# Minibinder design against a CENP-V/GFA domain protein

A tryptophan on a strand of the target, a CENP-V/GFA domain-containing protein from Pseudomonadota, marked the site where a 78-residue helical minibinder rested its tail. All structures, and all judgments of whether a mutation strengthened, weakened or maintained binding, were computed rather than measured.

Target sequence: MAQAKTGGCLCGGVTYDVRGELRPVVACHCHQCRKTSGHYVAATQAAQADVTIRGDTLRWFRSSDTAERGFCGNCGSNLFWRRHGNPYISIWAGTIDGQTGLRMESQIHTESAGDYYELPHMPVIDQSELS

Starting binder: GLLNLSPAEEARVRRVARRINAALARYRAENRSKLDSAERVAAEYEFQRRQLQEQLGPDYSEEELERILWRYAQPPYI

A model of the two together, with the target as the first chain:
């Protein structure tokens, strides 16, 4: 039986637990990920039903017609991404407490990568026209 | 997780996922409507689920098909 994992923002104002399966970590080099994190973002994903999120400082920024990004309004930590109407939520892997048991296994939107780093050595997966 | 695919099964599932993604691109093009964004995303997800059921349903349980949808048929998102 897999143990629940916990996580949250830097200040503790947002916390969450996740039960069940987590997707391998994906690195995203898109413009929005760069602007919101200052680099590429490494995120896992879970079914929304498996995640319980708590805290008064959680804020959502509607970053496109279909998606929003969750962050802590007190400390600025970015934590989540989700599409409206989709049953999955993305969780920044670095916000998980302790050992994650995950690997970063693929990357997307490498055409927008910053010029200041070499791409990780892992498969590039085309993100389709879905956004 | 609950999904244990052999290399041959995984190769087949990836091929089916590519076909579903191509069909989804056409579906999106044909259905650019004034639907609210959440309704549109949900409809696209349901379209993929139905396509997956039609192509792999006899070979996998409903729980397995949901995992396949998530891991292979959904385009990679952050």
């Amino acid at each position: 039986m897999a143990q629940a994992k916990t996580g949250g923002c830097l200040c503790g104002g947002v916390t969450y637990d996740v039960r069940g399966e987590l997707r391998p970590v994906v690195a995203c080099h898109c413009h929005q990920c760069r602007k919101t994190s200052g680099h590429y973002v490494a995120a896992t994903q879970a079914a929304q039903a498996d995640v319980t999120i708590r805290g008064d400082t959680l804020r959502w920024f509607r970053s496109s017609d279909t998606a929003e990004r969750g962050f802590c309004g007190n400390c600025g930590s970015n934590l989540f991404w989700r599409r409206h109407g989709n049953p999955y939520i993305s969780i920044w892997a670095g916000t998980i407490d302790g050992q994650t048991g995950l690997r970063m296994e693929s990357q997307i939107h490498t055409e927008s990568a910053g010029d200041y780093y070499e791409l990780p050595h892992m498969p590039v997966i085309d993100q389709s026209e879905l956004s | 997780g609950l999904l244990n695919l052999s290399p041959a099964e995984e190769a087949r599932v990836r091929r089916v996922a590519r076909r579903i993604n191509a069909a989804l691109a056409r579906y999106r093009a044909e259905n650019r409507s004034k639907l609210d964004s959440a309704e549109r995303v949900a409809a696209e997800y349901e379209f993929q689920r139905r396509q997956l059921q039609e192509q792999l349903g006899p070979d996998y349980s409903e729980e397995e098909l949901e995992r396949i949808l998530w891991r292979y048929a959904q385009p990679p998102y952050i």

Initially, the binder's Y77 and I78 lay against that tryptophan, target W81. Helix 3 covered target E21–P24 and Y88, helix 2 faced target D65, T66 and R83–Y88, and helix 1 touched target L130. Each variant was made from the current lead, and its mutations were kept only if it improved on that lead. Residues below are the binder's unless labelled as the target's.

## The tail and neighboring helices

The first variant, A42L with Y77A, was predicted to be harmful. It could not be placed reliably on the target. Alanine removed a ring that had rested on target W81, R83 and Q127, while leucine may have crowded target G85; either could have been responsible.

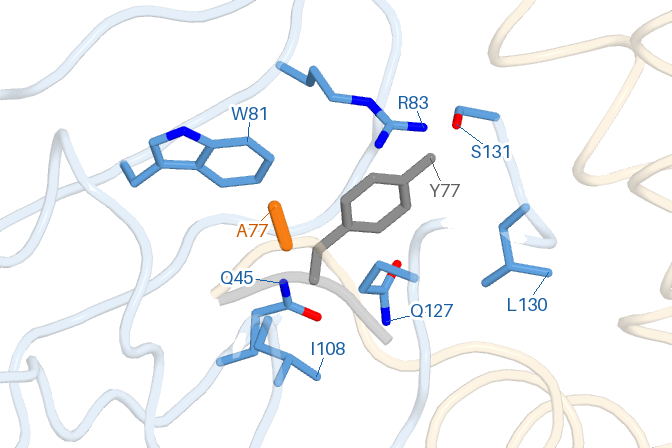
Y77A near target W81 and R83, with the old side chain gray, the new one orange and target residues blue. Dashes in these pictures mark polar contacts in a single prediction; some don't hold up in repeat predictions, and the text doesn't count them.

R28K with V41A was predicted to be harmless, though no gain. K28 lost target L130, and A41 kept target T66 while releasing target R83–N86. Those contacts seemed dispensable in this pose.

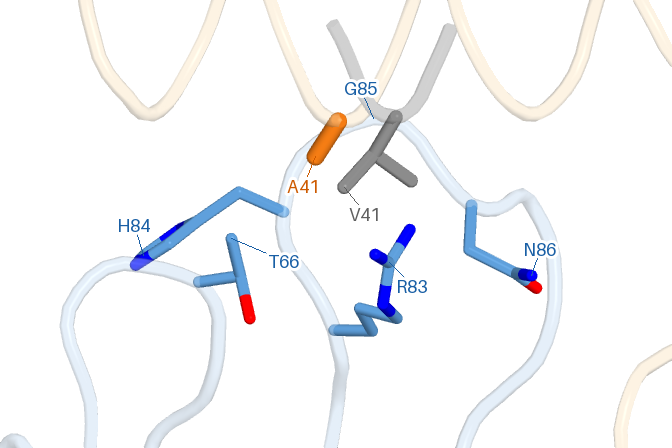
V41A beside target T66 and R83–N86.

The calculation disfavored E66D with R71E, and no dependable pose emerged. E66 had hydrogen-bonded to target Y88, which a shorter aspartate might not reach. R71 had formed a salt bridge with target E21, so reversing its charge probably introduced repulsion.

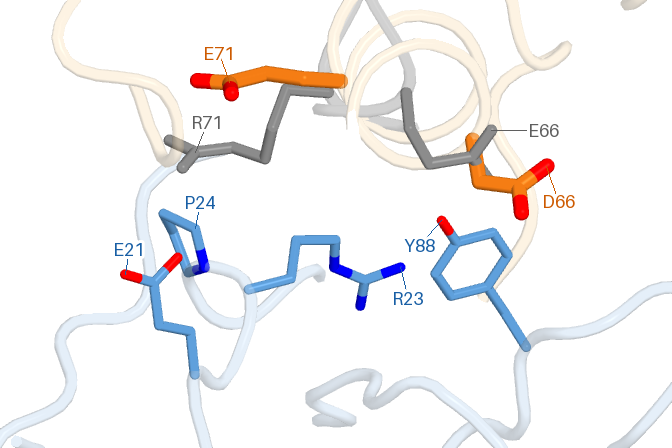
R71E and E66D with target E21, P24 and Y88.

Q74A with P76W was expected to help greatly, and this variant became the current lead. The pose shifted: A74 gave up glutamine's hydrogen bond to target N86 and took over proline's contacts with target I125 and Q127. W76 lay against target N86, P87 and Y88, its backbone bonding to target Q45. Elsewhere, R14 reached target P123 and R71 paired with target E105. The broad indole plausibly suited its new surface, although neither mutation was tried alone.

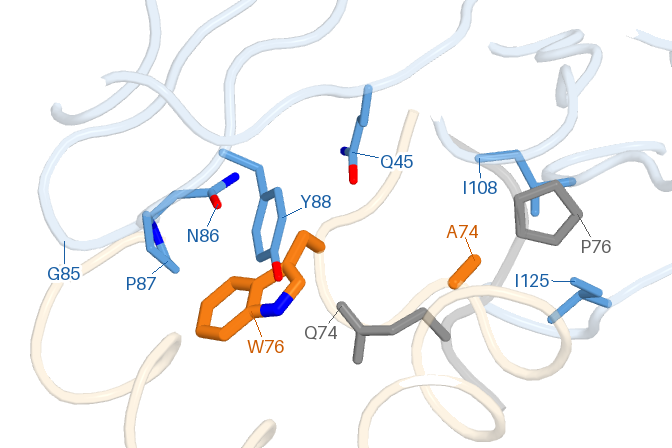
P76W and Q74A near target N86–Y88 and I125, with the old binder overlaid on the new pose.

Together, R14K, Y72I and A74S were expected to hurt. K14 lost target P123, I72 lost a marginal contact with target I125, and S74 bonded through its backbone to target R23 instead of Q127. The binder moved and W76 lost its bond to target Q45, suggesting that the tail's arrangement was easily disturbed.

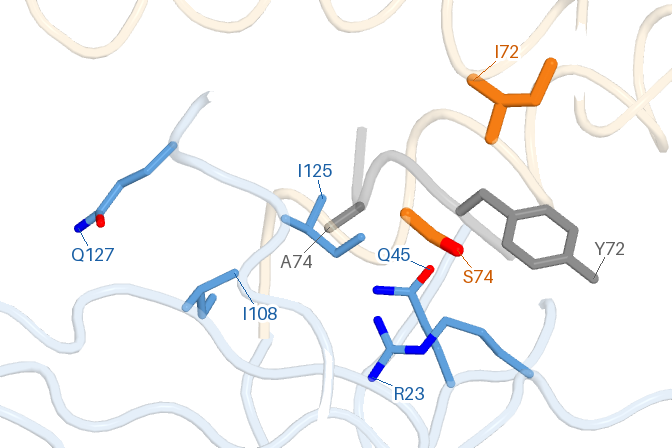
A74S and Y72I with target R23, I125 and Q127.

S37R with Y72L was predicted to be very harmful, and its placement was uncertain. S37 and Y72 had only grazed target T66 and I125, respectively, so their contacts did not explain so large an effect.

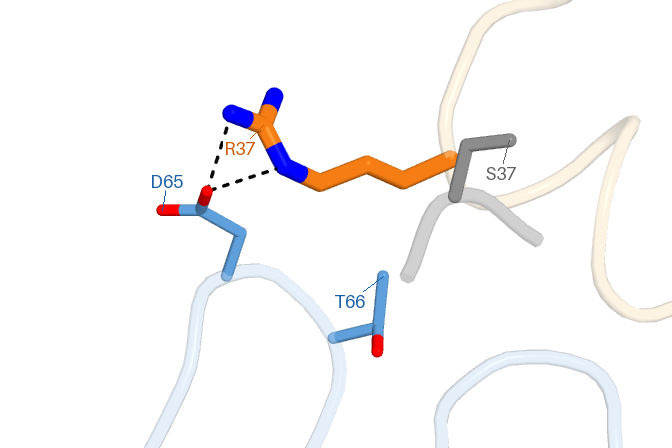
S37R beside target D65 and T66.

D36E with A38R was disfavored by the calculation. Position 36 made no stable contact before or after, and position 38 still only brushed target T66. The contacts offered no clear cause.

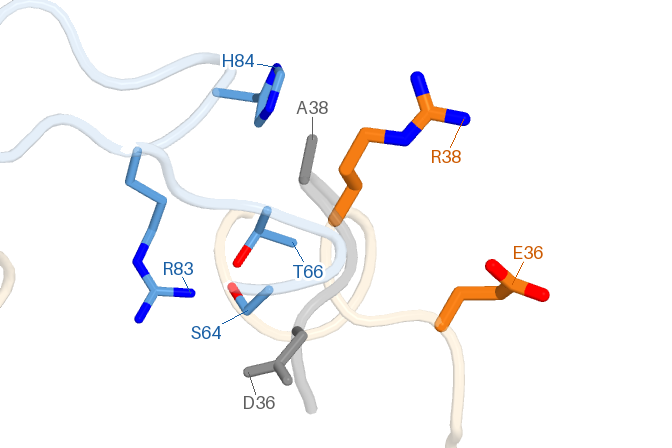
A38R and D36E near target T66 and H84.

R28S with Y77L was predicted to be harmful. S28 lost arginine's hydrogen bond to target Q127. L77 preserved the backbone bond to target R23 but left target W81 for I125, and I78 slipped off target A43. A flat ring may fit beside the target's tryptophan better than a branched chain.

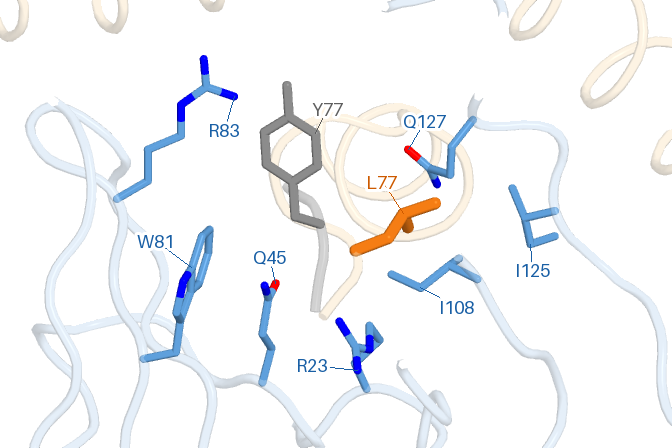
Y77L among target R23, W81 and I125.

The calculation strongly disfavored W70Y with W76R and found no trustworthy pose. W70 had spanned target E21–R23, Q45 and Y88, hydrogen-bonding to the glutamine, while W76 had covered target N86–Y88. Replacing both indoles probably removed too much packing surface.

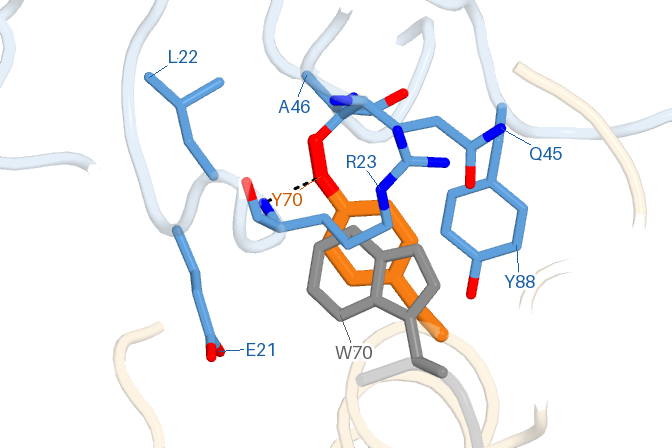
W70Y with target E21–R23, Q45 and Y88.

## The tail and the helix 1 face

R14F, S33D and Y77H were predicted to be helpful, and all passed into the current lead. F14 touched target S106 as well as P123, a proline being a good partner for an aromatic ring. H77 retained target R23 and W81, added target I108 and L130, and hydrogen-bonded to target H109. N21 also gained a bond to the backbone of target I125. D33 made no lasting contact, so the new rings were the likelier contributors, though their effects could not be separated.

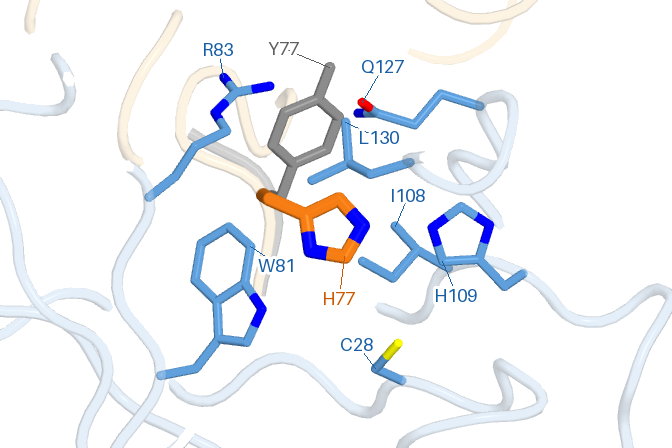
Y77H among target W81, I108, H109 and L130.

W76L with H77Y was expected to hurt badly. L76 abandoned target Q45 and N86–Y88, while Y77 kept target W81 but lost target R23 and H109. As the pose changed, F14 and N21 lost contacts too. Because tyrosine had served in earlier leads, losing the ring at 76 may have been the greater problem.

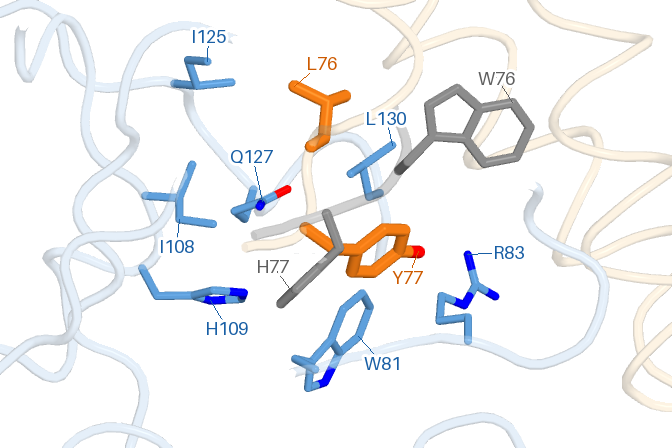
H77Y and W76L near target W81, R83 and I108.

R18T with P75D was strongly disfavored. D75 gained a salt bridge with target R83, but T18 lost arginine's hydrogen bond to the backbone of target V124, and N21 let go of target I125 and Q127. The new charge pair apparently could not offset a loosened helix 1 or the loss of proline's rigidity.

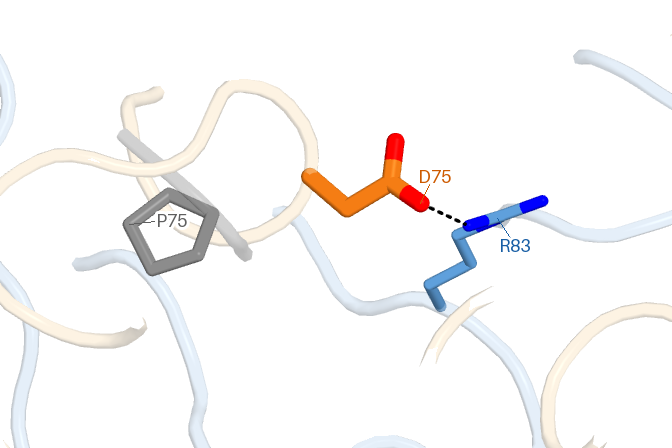
P75D beside target R83.

A25T with E44W was predicted to be very harmful. W44 exchanged a salt bridge with target R83 for contact with target L130, and T25 left target S128. The binder shifted, separating F14 from target S106 and breaking N21's bond to target I125. The added bulk may have pushed helix 1 out of place.

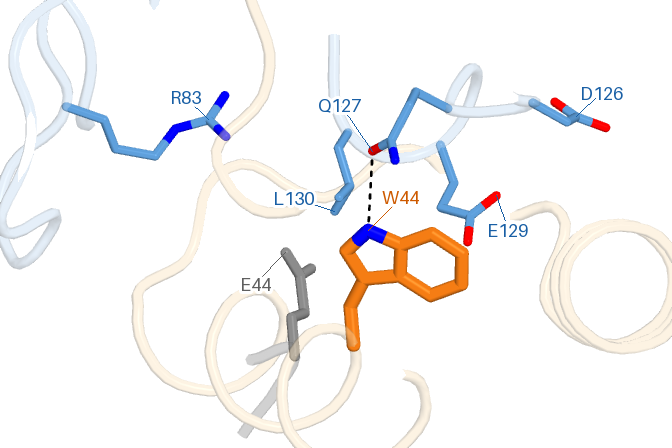
E44W near target R83 and L130.

L2E, A22R and W76H were expected to make little difference, leaving the current lead unchanged. Neither E2 nor R22 engaged the target. H76 kept the backbone bond to target Q45, lay against target N86 and Y88, and hydrogen-bonded to the asparagine. A smaller aromatic ring thus seemed able to do much of tryptophan's job.

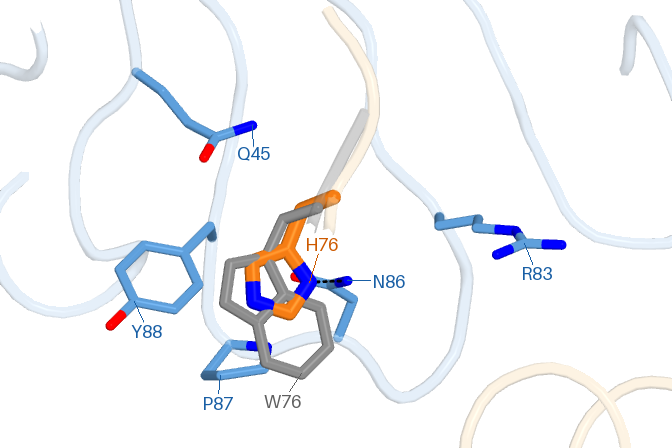
W76H with target Q45 and N86–Y88.

The calculation strongly disfavored the combination of F14R, A22G and Y72A. F14's packing against target S106 and P123 vanished, and none of the new residues held the target in the altered pose. Glycine may also have weakened helix 1, and Y72 may have mattered to the binder's own fold.

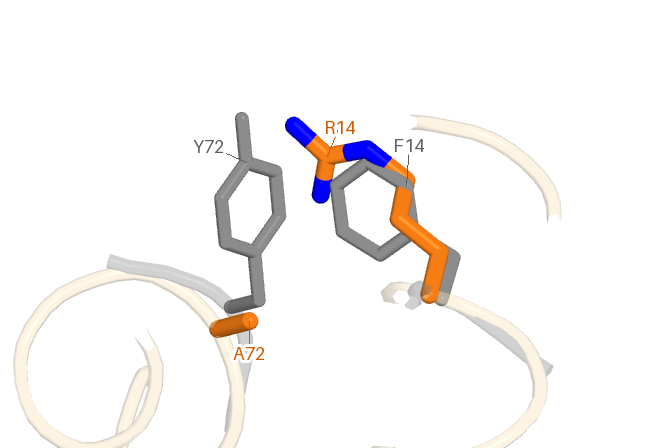
F14R and Y72A, with the old binder overlaid on the new pose and no target residue near enough to draw.

R18L with Q48E was expected to hurt considerably. L18 traded the hydrogen bond to target V124 for packing against target I125, E48 lost a faint contact with target Q127, and F14 came off target S106. Both variants replacing R18 fared poorly, hinting that its long polar side chain helped align the helix, although each carried another mutation.

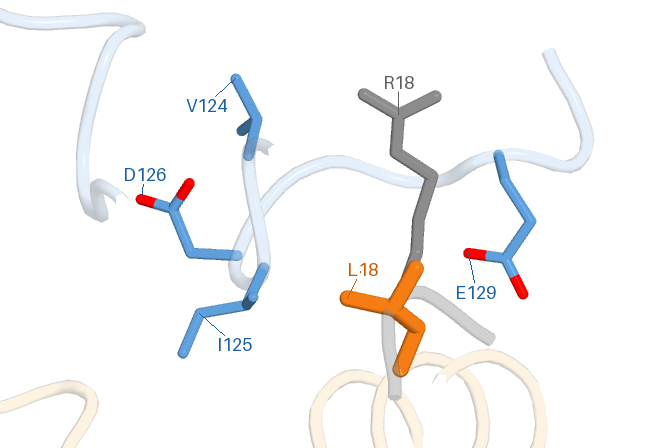
R18L beside target V124, I125 and D126.

## The terminal pocket and the charged rim

E10K with I78V was favored by the calculation and became the current lead. E10 had sat near target E105, acid against acid, and lysine turned that repulsion into a salt bridge. V78 kept the backbone bonds to target R23 and S90 and the packing against target C28 and W81, but no longer reached target V41 or A43. The charge reversal offered the simpler explanation, though it was not tested alone.

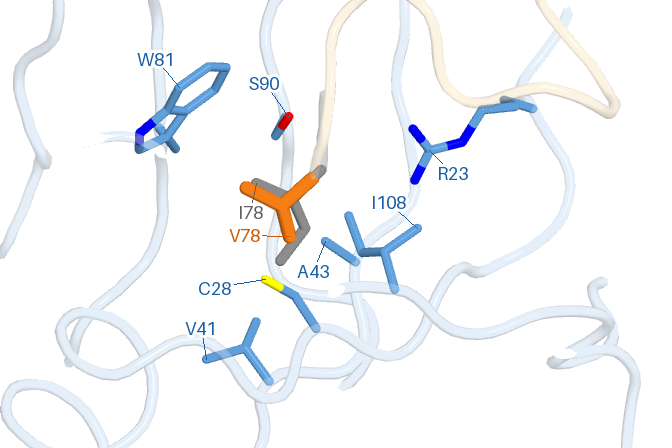
I78V among target C28, V41, A43 and W81.

S37Q, A74V and V78T were predicted to be very harmful. Q37 gained hydrogen bonds to target R62 and D65, but the pose shifted. V74 lost its backbone bond to target Q127, and T78 kept only a glancing contact with target W81. Threonine's hydroxyl may have been unwelcome in this largely nonpolar pocket, and valine may have been too bulky at 74.

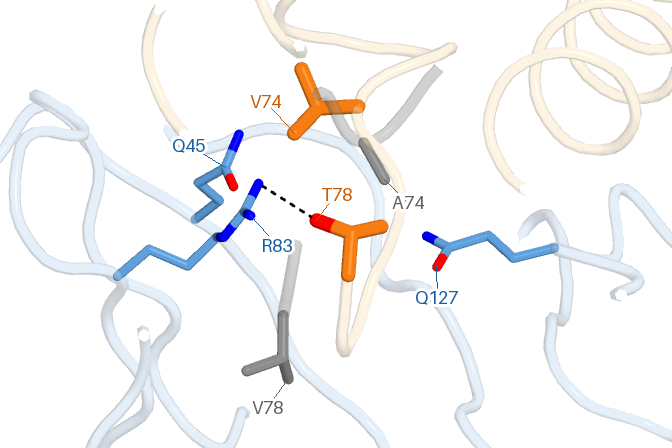
V78T and A74V near target Q45, R83 and Q127, with the old binder overlaid on the new pose.

A38W, R40Q and V41Y were expected to hurt. W38 reached target G85, but Q40 lost the salt bridge with target D65, and Y41 kept target R83 while losing T66. A74's bond to target Q127 also disappeared. Larger rings on helix 2 apparently did not compensate for these losses.

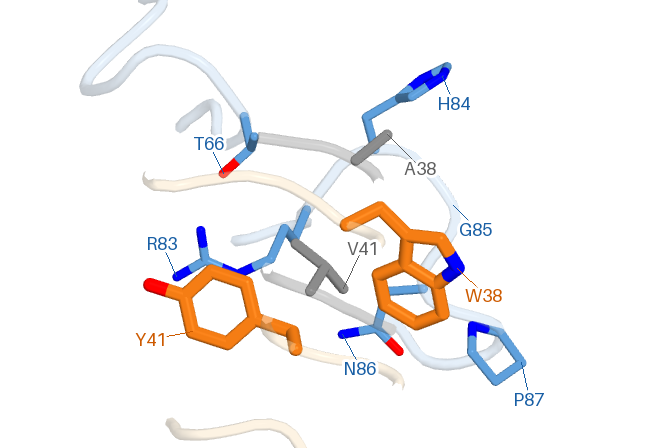
V41Y and A38W beside target T66 and R83–P87.

## The whole interface

The best design carried E10K, R14F, S33D, Q74A, P76W, Y77H and I78V. It was predicted to bind far better than the starting binder, with a confidently modelled interface.

Final binder: GLLNLSPAEKARVFRVARRINAALARYRAENRDKLDSAERVAAEYEFQRRQLQEQLGPDYSEEELERILWRYAAPWHV

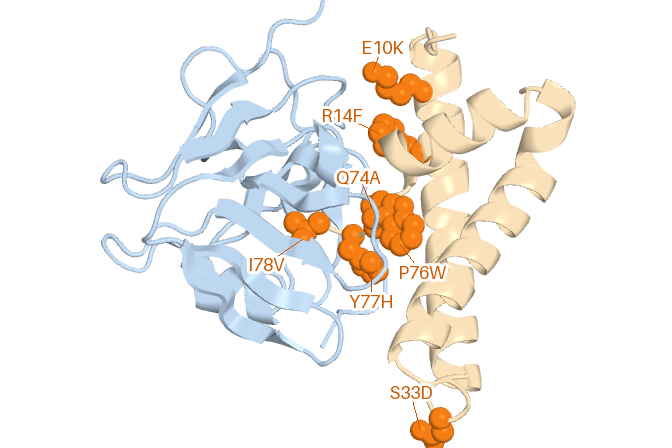
The final complex, with the target pale blue, the binder pale orange and side chains that differ from the start as orange spheres.

Because mutations always came in groups, preferences at single positions remained inferences. In the tail, the predictions favored a small alanine at 74, tryptophan or histidine at 76 against target N86–Y88, and a ring, preferably histidine, at 77 beside target W81. At 78 they favored valine or isoleucine against target C28 and W81, with the backbone bonded to target R23 and S90.

On the helices, they favored W70 across target E21–R23 and Q45, phenylalanine at 14 against target P123, and R18 and N21 along target V124–Q127. The preferred charges complemented the target's: K10 with target E105, R67 and R71 with target E21, R40 with target D65, and E44 with target R83.

The predictions argued against non-aromatic residues at 76 or 77, a polar side chain at 78, acids facing the target's glutamates, and replacing Y72 despite its sparse contacts. They also disfavored new contacts from helix 2 that came at the expense of the tail or helix 1.